The target is a coil-containing protein, and the sequence used here may be only one domain of it. It is short and rich in lysine and arginine. The site in question is a patch formed by the N-terminal residues, the stretch around residues 18 to 24, and the helical stretch from about Lys67 to Asn77. It mixes apolar side chains with positively charged ones, and the exposed backbone near the N-terminus offers polar groups too.

Target sequence: MAIKTLNKYRDSKGEEHLIAEMKTAKLTKAYQSNFAKLKTVKRAIKVKGYANPVQERRVKELDLVVKSLKAELVIRNPFDLDGILNHGI

The binder is an antibody Fv, one heavy-chain and one light-chain variable domain. Residues are numbered sequentially along each chain, not by an antibody scheme.

Starting binder, heavy chain then light chain: VH: EVQLVESGGGLVQPGGSLKLSCAASGFNLRIYFYHWVRQASGKGLEWVGRIESKAADYATAYAASMRGRLTISRDDSKNTAFLQMNSLKSDDTAMYYCVIQRSPESTQWGQGTLVTVSS VL: DIVMTQSPLSLSVTPGEPASISCRSSQSLLVFDEFTMLEWYLQKPGQSPQPLIYLASDRFSGVPDRFSGSGSGTDFTLKIIRVEAEDAGTYYCMQSLQPPFTFGQGTRLEIK

Backbone model:
């Protein structure tokens, strides 16, 4: 069963990109940045001991974005994929 | 569904050159990768190289045994990939398959084109 | 280069009986503790290879559910629960973790 993923990504400038057409360097940076954001929100929830509705939605949104960018990186299988995906862990 | 037709195979002398073509038809092929895989008669499969999409700056990778003698290129306006082979040796004799791939689950193989290197 | 080793290299099976083909890699094919970069292909006599399995266990579209892949890290298995005559051919595993991508030697499946 294929993982549900987005076909578009909105960057920090508000511009939409087709994920399949994003340059690999930009895709890598987008993945790593959004993965770091996801970790930050999850860490804040863990410290507080619960998630409010805003945080719950944010985690779901970031998780979907991260999964979508990761799926494209796996498709492309760039050199050192494991290093790319584990960056900032 | 993607359809592939390889062409350009034939008989060539050792030291010669040959350019193979892989003509593809289908939707939005500019995001697909092209691989070349070869198979000597009665032998197993050997990956030769690949060319990635424009989004990956058409990055190429090659098998070590082939590095320096092969160039993979593509022309997205014609939905065609190419394998330029130089300094051909008798052990390059094989069926050469084009493989187009968007993702592991959407891989398509052509029927192959035969290259024979013989004096 | 990642070495892929298949066993057996030849297998003869009675129709309706199970078949099992092993593949071993010289290093782990696991990425991010999530993706196992292994594929299985079937080459029927006189044909080009056709994909069967990706990510070690996922069937390509149109592949019958009698085919299943399993395994982790370095040891992988392709199983056919009830072999049919149309399953005859040579089966290859392939690692897709890193270039150069490499195939096993192949396992020839004959139907008795």
């Amino acid at each position: 069963m294929a993982i549900k993923t987005l076909n578009k990504y909105r960057d920090s400038k508000g511009e939409e990109h087709l994920i399949a057409e994003m340059k690999t360097a930009k895709l890598t940076k987008a993945y790593q940045s959004n993965f770091a954001k996801l970790k930050t929100v999850k860490r804040a929830i863990k410290v507080k001991g619960y998630a409010n509705p805003v945080q719950e939605r944010r985690v779901k949104e970031l998780d979907l974005v991260v999964k979508s960018l990761k799926a494209e990186l796996v498709i492309r299988n760039p050199f050192d994929l494991d290093g790319i995906l584990n960056h900032g862990i | 569904e993607v359809q592939l037709v390889e062409s350009g195979g034939g008989l060539v002398q050792p030291g010669g050159s040959l350019k193979l073509s892989c003509a593809a038809s289908g939707f939005n092929l500019r995001i697909y990768f092209y691989h070349w895989v070869r198979q000597a008669s009665g032998k197993g499969l050997e990956w030769v190289g690949r060319i990635e999409s424009k989004a990956a700056d058409y990055a190429t990778a090659y098998a070590a045994s082939m590095r320096g003698r092969l160039t993979i290129s593509r022309d997205d306006s014609k939905n065609t990939a190419f394998l330029q082979m130089n300094s051909l040796k008798s052990d390059d004799t094989a069926m050469y398959y084009c493989v187009i791939q968007r993702s592991p689950e959407s891989t398509q193989w052509g029927q192959g084109t035969l290259v024979t290197v013989s004096s | 280069d990642i070495v892929m080793t298949q066993s057996p290299l030849s297998l003869s099976v009675t129709p309706g009986e199970p078949a099992s083909i092993s593949c071993r890699s010289s290093q782990s094919l696991l990425v991010f503790d999530e993706f196992t970069m292994l594929e299985w292909y079937l080459q029927k006599p006189g044909q080009s290879p056709q994909p069967l399995i990706y990510l070690a266990s996922d069937r390509f579209s149109g592949v019958p559910d009698r085919f299943s892949g399993s395994g982790s890290g370095t040891d992988f298995t392709l199983k056919i629960i009830r072999v049919e005559a149309e399953d005859a051919g040579t089966y290859y595993c392939m690692q897709s973790l890193q270039p150069p991508f490499t195939f096993g030697q192949g396992t020839r499946l004959e139907i008795k």

Everything below is computed: a structure prediction model, not a laboratory assay, supplies both the poses and the verdicts, so whether any of these antibodies really binds is unknown. The model can't place the starting binder on the target with confidence. Each step is compared with the baseline, meaning the best design so far.

Step 1 puts glutamine in place of heavy-chain Arg50, in CDR-H2. The substitution is predicted to be damaging, and the baseline stays as it is. Arginine is long and charged, while glutamine is shorter and neutral. Neither version gets a reliable pose, so no contacts are available to explain the loss.

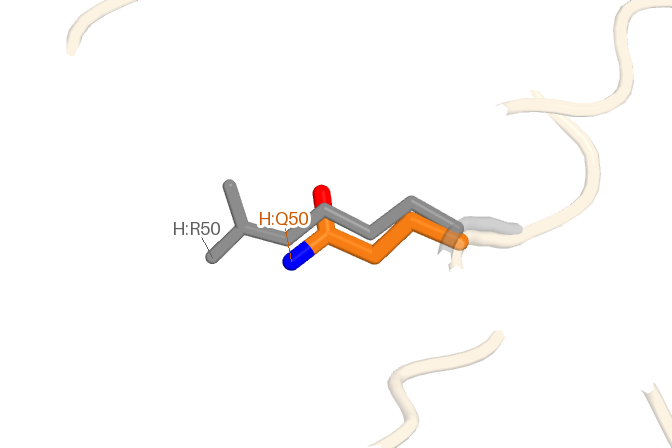
Close-up of glutamine (orange) in place of heavy-chain Arg50 (gray), with the old binder laid onto the new pose and no target residue (blue) close enough to be drawn. Dashes in these pictures mark polar contacts in a single prediction; the text counts only contacts that most of the models share.

Step 2 puts glutamate in place of heavy-chain Ala56, also in CDR-H2. This variant is less likely to bind, by the model, so the baseline is unchanged. The substitution swaps a tiny neutral side chain for a larger, negatively charged one. Negative charge might be expected to suit such a basic target, but the prediction doesn't bear that out here, and without a trustworthy pose the reason stays open.

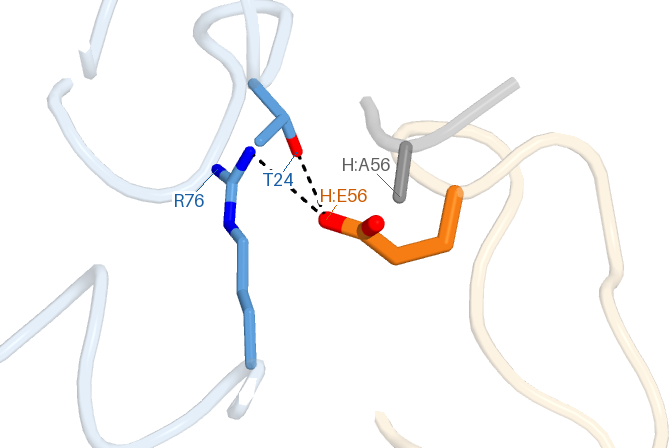
Close-up of glutamate in place of heavy-chain Ala56, with the target's Thr24 and Arg76.

Step 3 returns to heavy-chain Arg50, this time with serine in its place. It is predicted to bind more weakly than the baseline, which is kept. Serine is small and uncharged, so it gives up both the reach and the charge of arginine. Once again the pose is uncertain before and after, and the contacts can't say which loss matters.

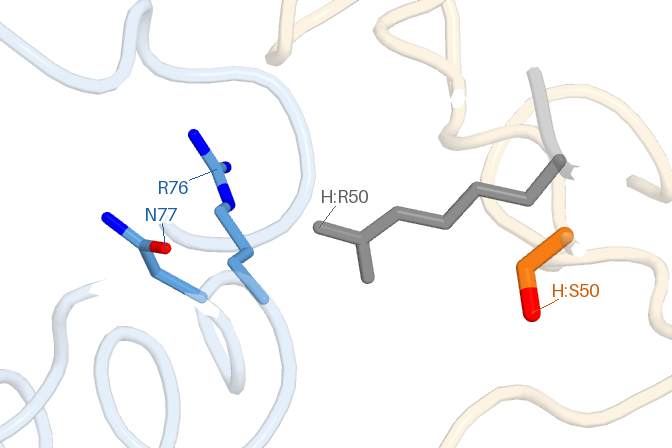
Close-up of serine in place of heavy-chain Arg50, with the target's Arg76 and Asn77.

Step 4 moves to the light chain, with proline in place of Phe32 in CDR-L1. The result is a large predicted gain, and this design becomes the new baseline. The model now settles on a confident pose, although Pro32 itself makes only slight contact with the target's Lys70. With so little direct contact, the benefit may come from removing the bulky phenylalanine ring, but that is an inference.

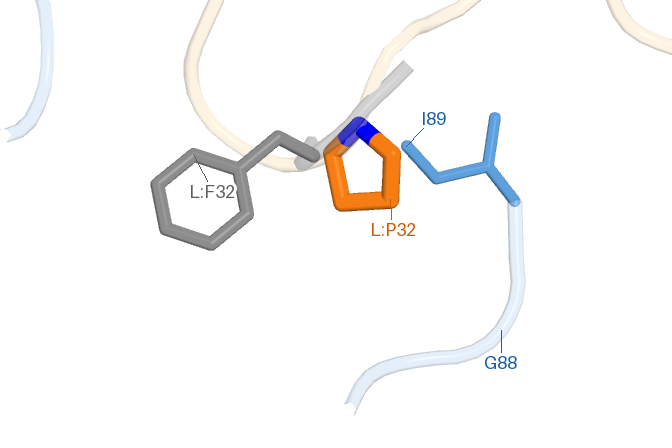
Close-up of proline in place of light-chain Phe32, with the old binder laid onto the new pose and the target's Gly88 and Ile89 drawn.

Step 5 puts phenylalanine in place of light-chain Asp58, in CDR-L2. It is predicted to be advantageous, and it is carried forward. In the baseline, the Asp58 side chain hydrogen-bonds to the backbone of the target's Met1 and Ala2 and rests against both residues. Phe58 gives up those hydrogen bonds but lies against Met1, Ala2 and Ile3. Nearby, light-chain Phe35 gains contact with the target's Lys67, and the side chain of light-chain Tyr54 gains a hydrogen bond to the backbone of Ile3. A large apolar ring probably suits this apolar end of the target better than a charged carboxylate does.

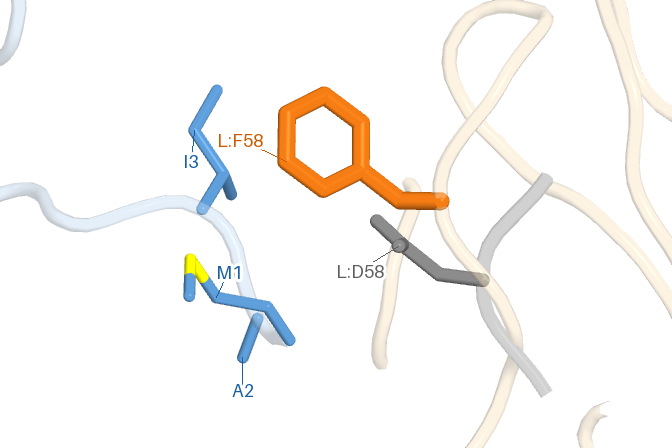
Close-up of phenylalanine in place of light-chain Asp58, with the target's Met1, Ala2 and Ile3.

Step 6 puts tryptophan in place of heavy-chain Asp57, in CDR-H2. The model predicts much weaker binding, and the baseline stands. Asp57 forms a salt bridge with the target's Lys23, whereas Trp57 only grazes that lysine. Light-chain Glu34 also loses its contact with the target's Lys70. Tryptophan is both bulky and uncharged, which is likely a poor match for a spot beside a lysine.

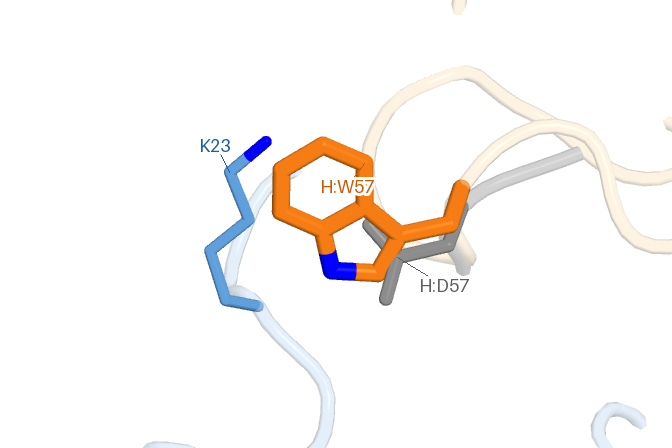
Close-up of tryptophan in place of heavy-chain Asp57, with the target's Lys23.

Step 7 puts leucine in place of heavy-chain Pro104, in CDR-H3. This design is more likely to bind, by the model, and becomes the baseline. Pro104 makes only marginal contact with the target's Ile75, while Leu104 nestles against both Ala71 and Ile75. Light-chain Phe35 also picks up contact with the target's Val74. Leucine's longer apolar side chain plausibly covers this apolar stretch of helix better.

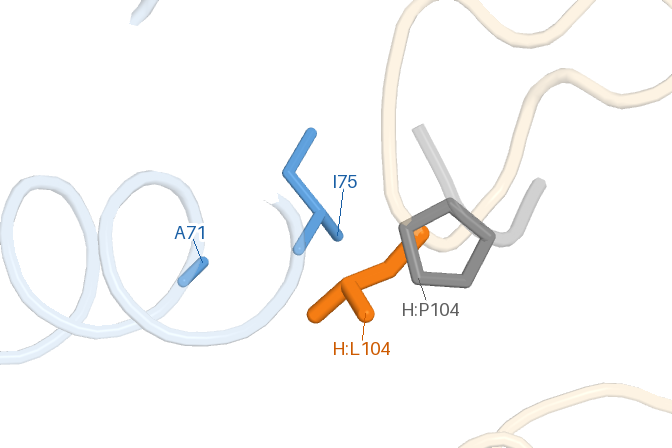
Close-up of leucine in place of heavy-chain Pro104, with the target's Ala71 and Ile75.

Step 8 puts leucine in place of heavy-chain Glu52, in CDR-H2. The substitution is predicted to be tolerated, with no real change, so the baseline is kept. Both side chains lie against the target's Arg76. Around them, heavy-chain Arg50 loses its side-chain hydrogen bonds to the backbone of Ile75 and Arg76, and the backbone of heavy-chain Ala55 loses its hydrogen bond to Arg76. The backbone of light-chain Leu97 gains one to the target's Asn77. It seems that contact with Arg76 can be made without a negative charge at position 52.

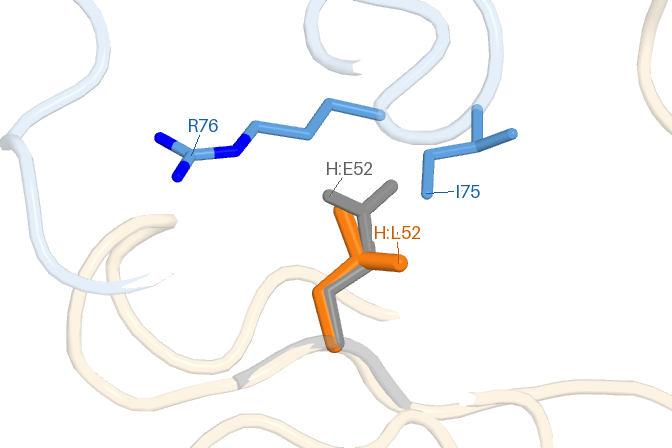
Close-up of leucine in place of heavy-chain Glu52, with the target's Ile75 and Arg76.

Step 9 puts phenylalanine in place of light-chain Tyr54, a framework residue beside CDR-L2. A predicted loss follows, and the baseline remains. Tyr54 rests against the target's Ile3 and its side chain hydrogen-bonds to that residue's backbone. Phe54 keeps the apolar contact but not the hydrogen bond. Since the two side chains differ only by a hydroxyl group, the missing hydrogen bond is the likely cause.

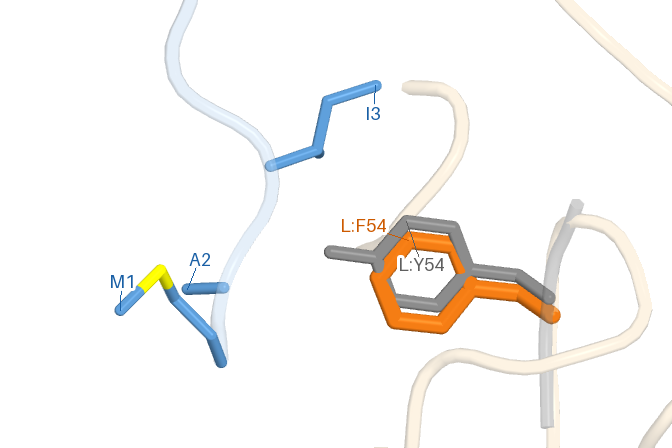
Close-up of phenylalanine in place of light-chain Tyr54, with the target's Met1, Ala2 and Ile3.

Step 10 puts isoleucine at the same position, in place of light-chain Tyr54. It is predicted to bind more weakly than the baseline, which carries on unaltered. Ile54 holds no lasting contact with the target, so both the hydrogen bond and the apolar contact with Ile3 disappear. Light-chain Phe35 also loses touch with the target's Val74, and light-chain Glu34 ends up near the target's Asp63, which has the same charge. Isoleucine has neither the ring nor the hydroxyl of tyrosine, a likely reason for the loss.

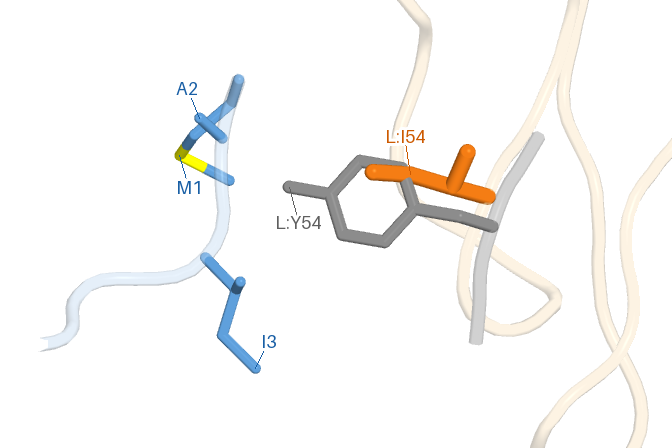
Close-up of isoleucine in place of light-chain Tyr54, with the target's Met1, Ala2 and Ile3.

Step 11 puts glutamate in place of light-chain Leu55, in CDR-L2. By the model this is strongly damaging, and the baseline is retained. Leu55 has only a light touch on the target's Ile3, and Glu55 has no stable contact at all. The larger change is next door: light-chain Phe35 and Tyr54 both lose their contacts with Ile3, including the tyrosine's hydrogen bond. A charged side chain is probably unwelcome beside this apolar contact.

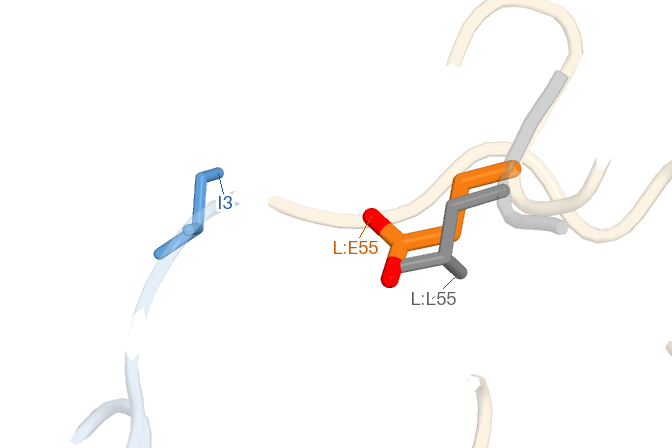
Close-up of glutamate in place of light-chain Leu55, with the target's Ile3.

Step 12 puts isoleucine in place of heavy-chain Ala55, in CDR-H2. The model predicts a large loss, so the baseline is not replaced. Ala55 sits against the target's Glu21, and its backbone hydrogen-bonds to Arg76. With Ile55 the model no longer finds a pose it trusts. A likely reading is that the branched side chain is too big for this spot.

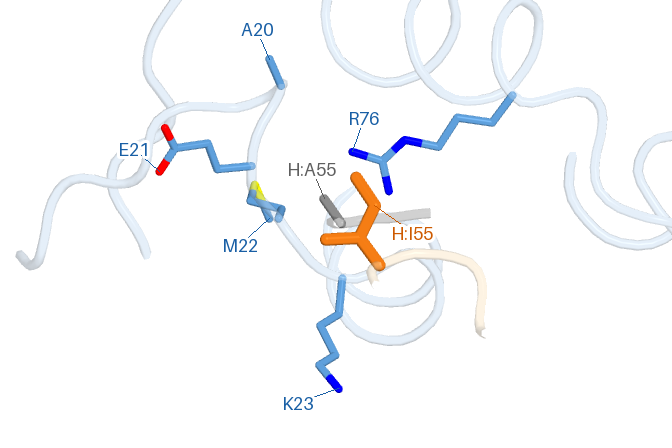
Close-up of isoleucine in place of heavy-chain Ala55, with the target's Ala20, Glu21, Met22, Lys23 and Arg76.

Step 13 tries aspartate in place of the same heavy-chain Ala55. This variant is much less likely to bind, by the model, and the baseline holds. The reliable pose is lost again, along with the contacts to Glu21 and Arg76. Aspartate is also larger than alanine, and its negative charge would face the like charge of Glu21, so size, charge or both could be at fault.

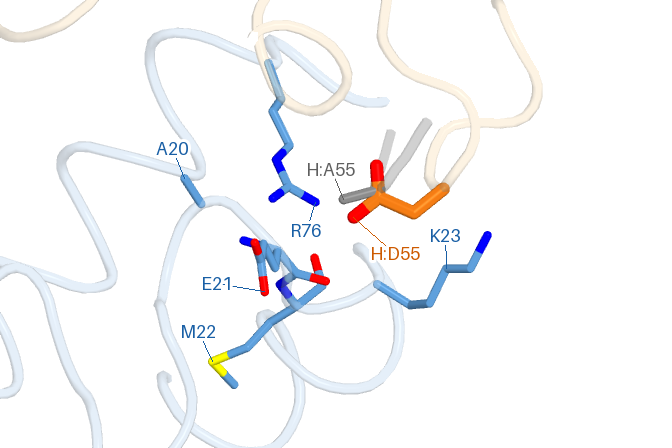
Close-up of aspartate in place of heavy-chain Ala55, with the variant laid onto the earlier design's pose and the target's Ala20, Glu21, Met22, Lys23 and Arg76 drawn.

Step 14 puts methionine in place of heavy-chain Arg102, in CDR-H3. It is predicted to be tolerated, about level with the baseline, which stays. Arginine and methionine alike make only fleeting contact with the target's Ile75. A side chain so little involved probably has little to lose, even when its charge is removed.

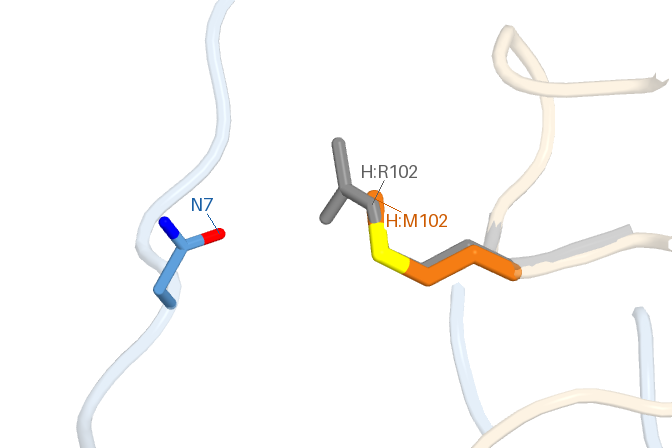
Close-up of methionine in place of heavy-chain Arg102, with the target's Asn7.

Step 15 puts alanine in place of light-chain Pro32, in CDR-L1. Predicted binding is essentially unchanged, and the baseline keeps proline. The backbone at position 32 hydrogen-bonds to the target's Lys70 with either residue. Ala32 also rests against Lys70, and light-chain Glu34 gains a salt bridge with that lysine, yet these extras bring no predicted advantage. Since alanine does about as well, proline's special shape doesn't seem to be required.

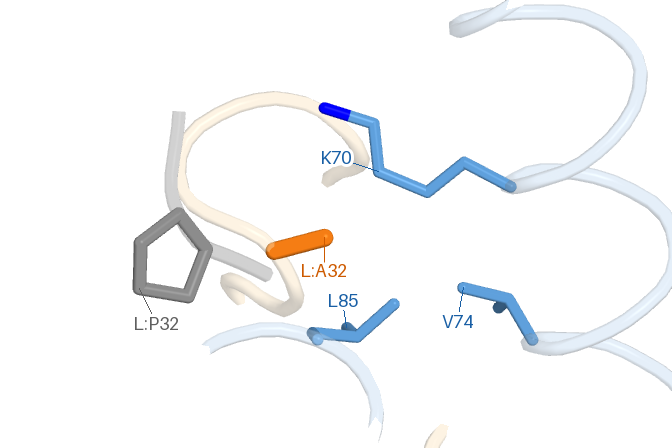
Close-up of alanine in place of light-chain Pro32, with the target's Lys70, Val74 and Leu85.

Step 16 puts methionine in place of light-chain Phe35, in CDR-L1. It is predicted to be damaging, and the baseline persists. Phe35 touches the target's Ile3, Lys67, Lys70, Ala71 and Val74, while Met35 keeps only Lys70 and Ala71. Light-chain Val31 also loses its contact with Val74, and light-chain Glu34 loses Lys70. Methionine is apolar too, so the broad aromatic ring is probably what counts here.

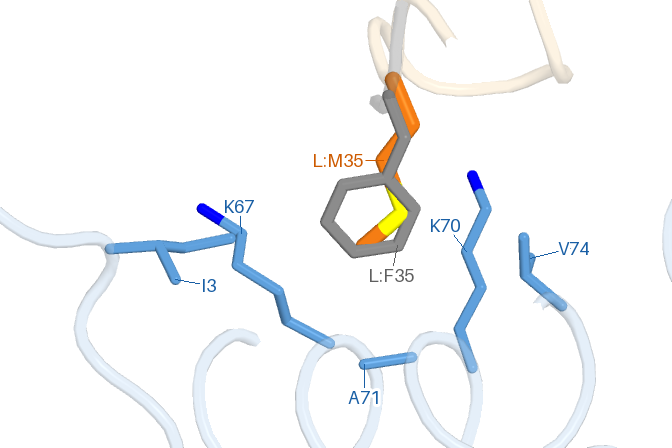
Close-up of methionine in place of light-chain Phe35, with the target's Ile3, Lys67, Lys70, Ala71 and Val74.

Step 17 puts threonine in place of heavy-chain Arg50, in CDR-H2. The model rates it about equal to the baseline, which is left alone. The Arg50 side chain hydrogen-bonds to the backbone of the target's Ile75 and Arg76, and Thr50 makes no lasting contact. That loss would suggest weaker binding, but the prediction doesn't show it, and the contacts don't explain why.

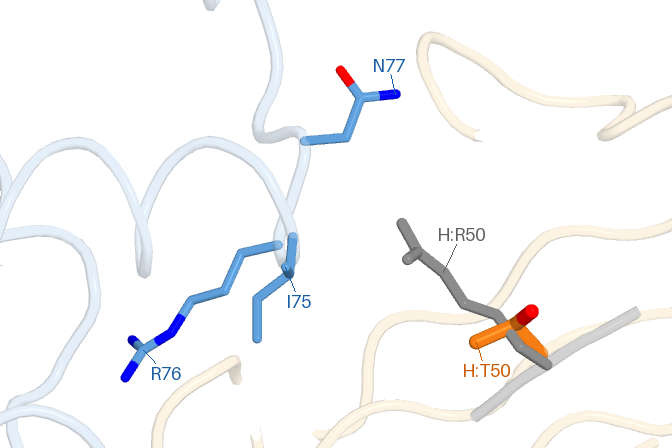
Close-up of threonine in place of heavy-chain Arg50, with the target's Ile75, Arg76 and Asn77.

Step 18 puts glutamate in place of heavy-chain Asp57, in CDR-H2. The substitution is predicted to be tolerated, with no meaningful difference, and the baseline is kept. Asp57 has its salt bridge with the target's Lys23, while the longer Glu57 has no stable contact. The salt bridge itself therefore seems dispensable, at least when the negative charge remains.

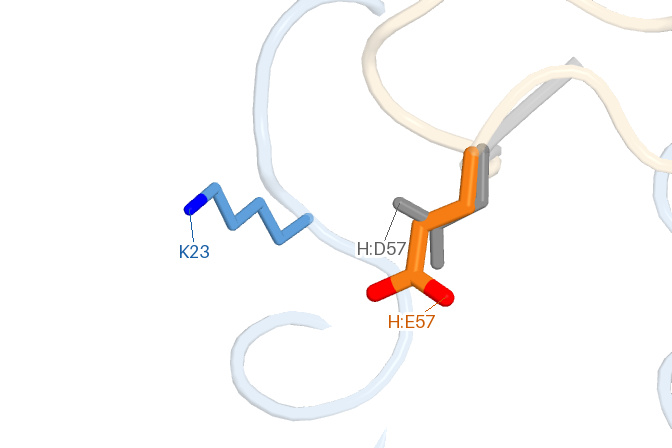
Close-up of glutamate in place of heavy-chain Asp57, with the target's Lys23.

The best design overall is therefore the baseline set at step 7. It differs from the start by light-chain Pro32, light-chain Phe58 and heavy-chain Leu104, and is predicted to bind far more tightly than the starting binder, with a confident pose.

Best design, heavy chain then light chain: VH: EVQLVESGGGLVQPGGSLKLSCAASGFNLRIYFYHWVRQASGKGLEWVGRIESKAADYATAYAASMRGRLTISRDDSKNTAFLQMNSLKSDDTAMYYCVIQRSLESTQWGQGTLVTVSS VL: DIVMTQSPLSLSVTPGEPASISCRSSQSLLVPDEFTMLEWYLQKPGQSPQPLIYLASFRFSGVPDRFSGSGSGTDFTLKIIRVEAEDAGTYYCMQSLQPPFTFGQGTRLEIK

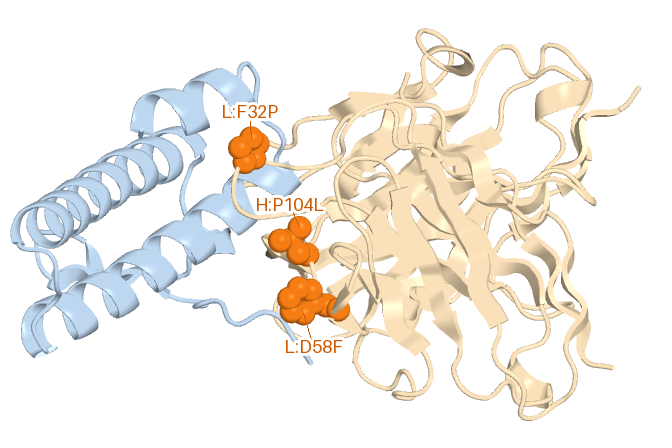
The whole final complex, with the target in pale blue, the binder in pale orange and the side chains that differ from the start as orange spheres.

So what does this target want from a binder? At its N-terminus, the predictions favor apolar and aromatic light-chain residues: phenylalanine at 58 against Met1, Ala2 and Ile3, and tyrosine at 54, where both the ring and the hydroxyl seem to matter. Leucine at 55 is worth keeping, and glutamate there is best avoided. Along the helix, light-chain position 35 calls for a broad aromatic ring, and heavy-chain position 104 does better with leucine than with proline. At light-chain position 32, proline and alanine are both acceptable, and phenylalanine is the one to avoid.

Around Glu21, Lys23 and Arg76, heavy-chain position 55 should stay as small as alanine, and position 57 should stay acidic, with tryptophan a poor choice. Heavy-chain position 52 accepts glutamate or leucine, and position 102 accepts arginine or methionine. Position 50 is less clear: threonine is tolerated in the improved design, while glutamine and serine look harmful only in the starting one, where the pose is uncertain. The same doubt hangs over glutamate at position 56. Several other contacts in the final model, such as heavy-chain Arg30 with Glu21 and heavy-chain Phe33 with Ile75 and Arg76, were never varied, so their importance remains untested even in prediction.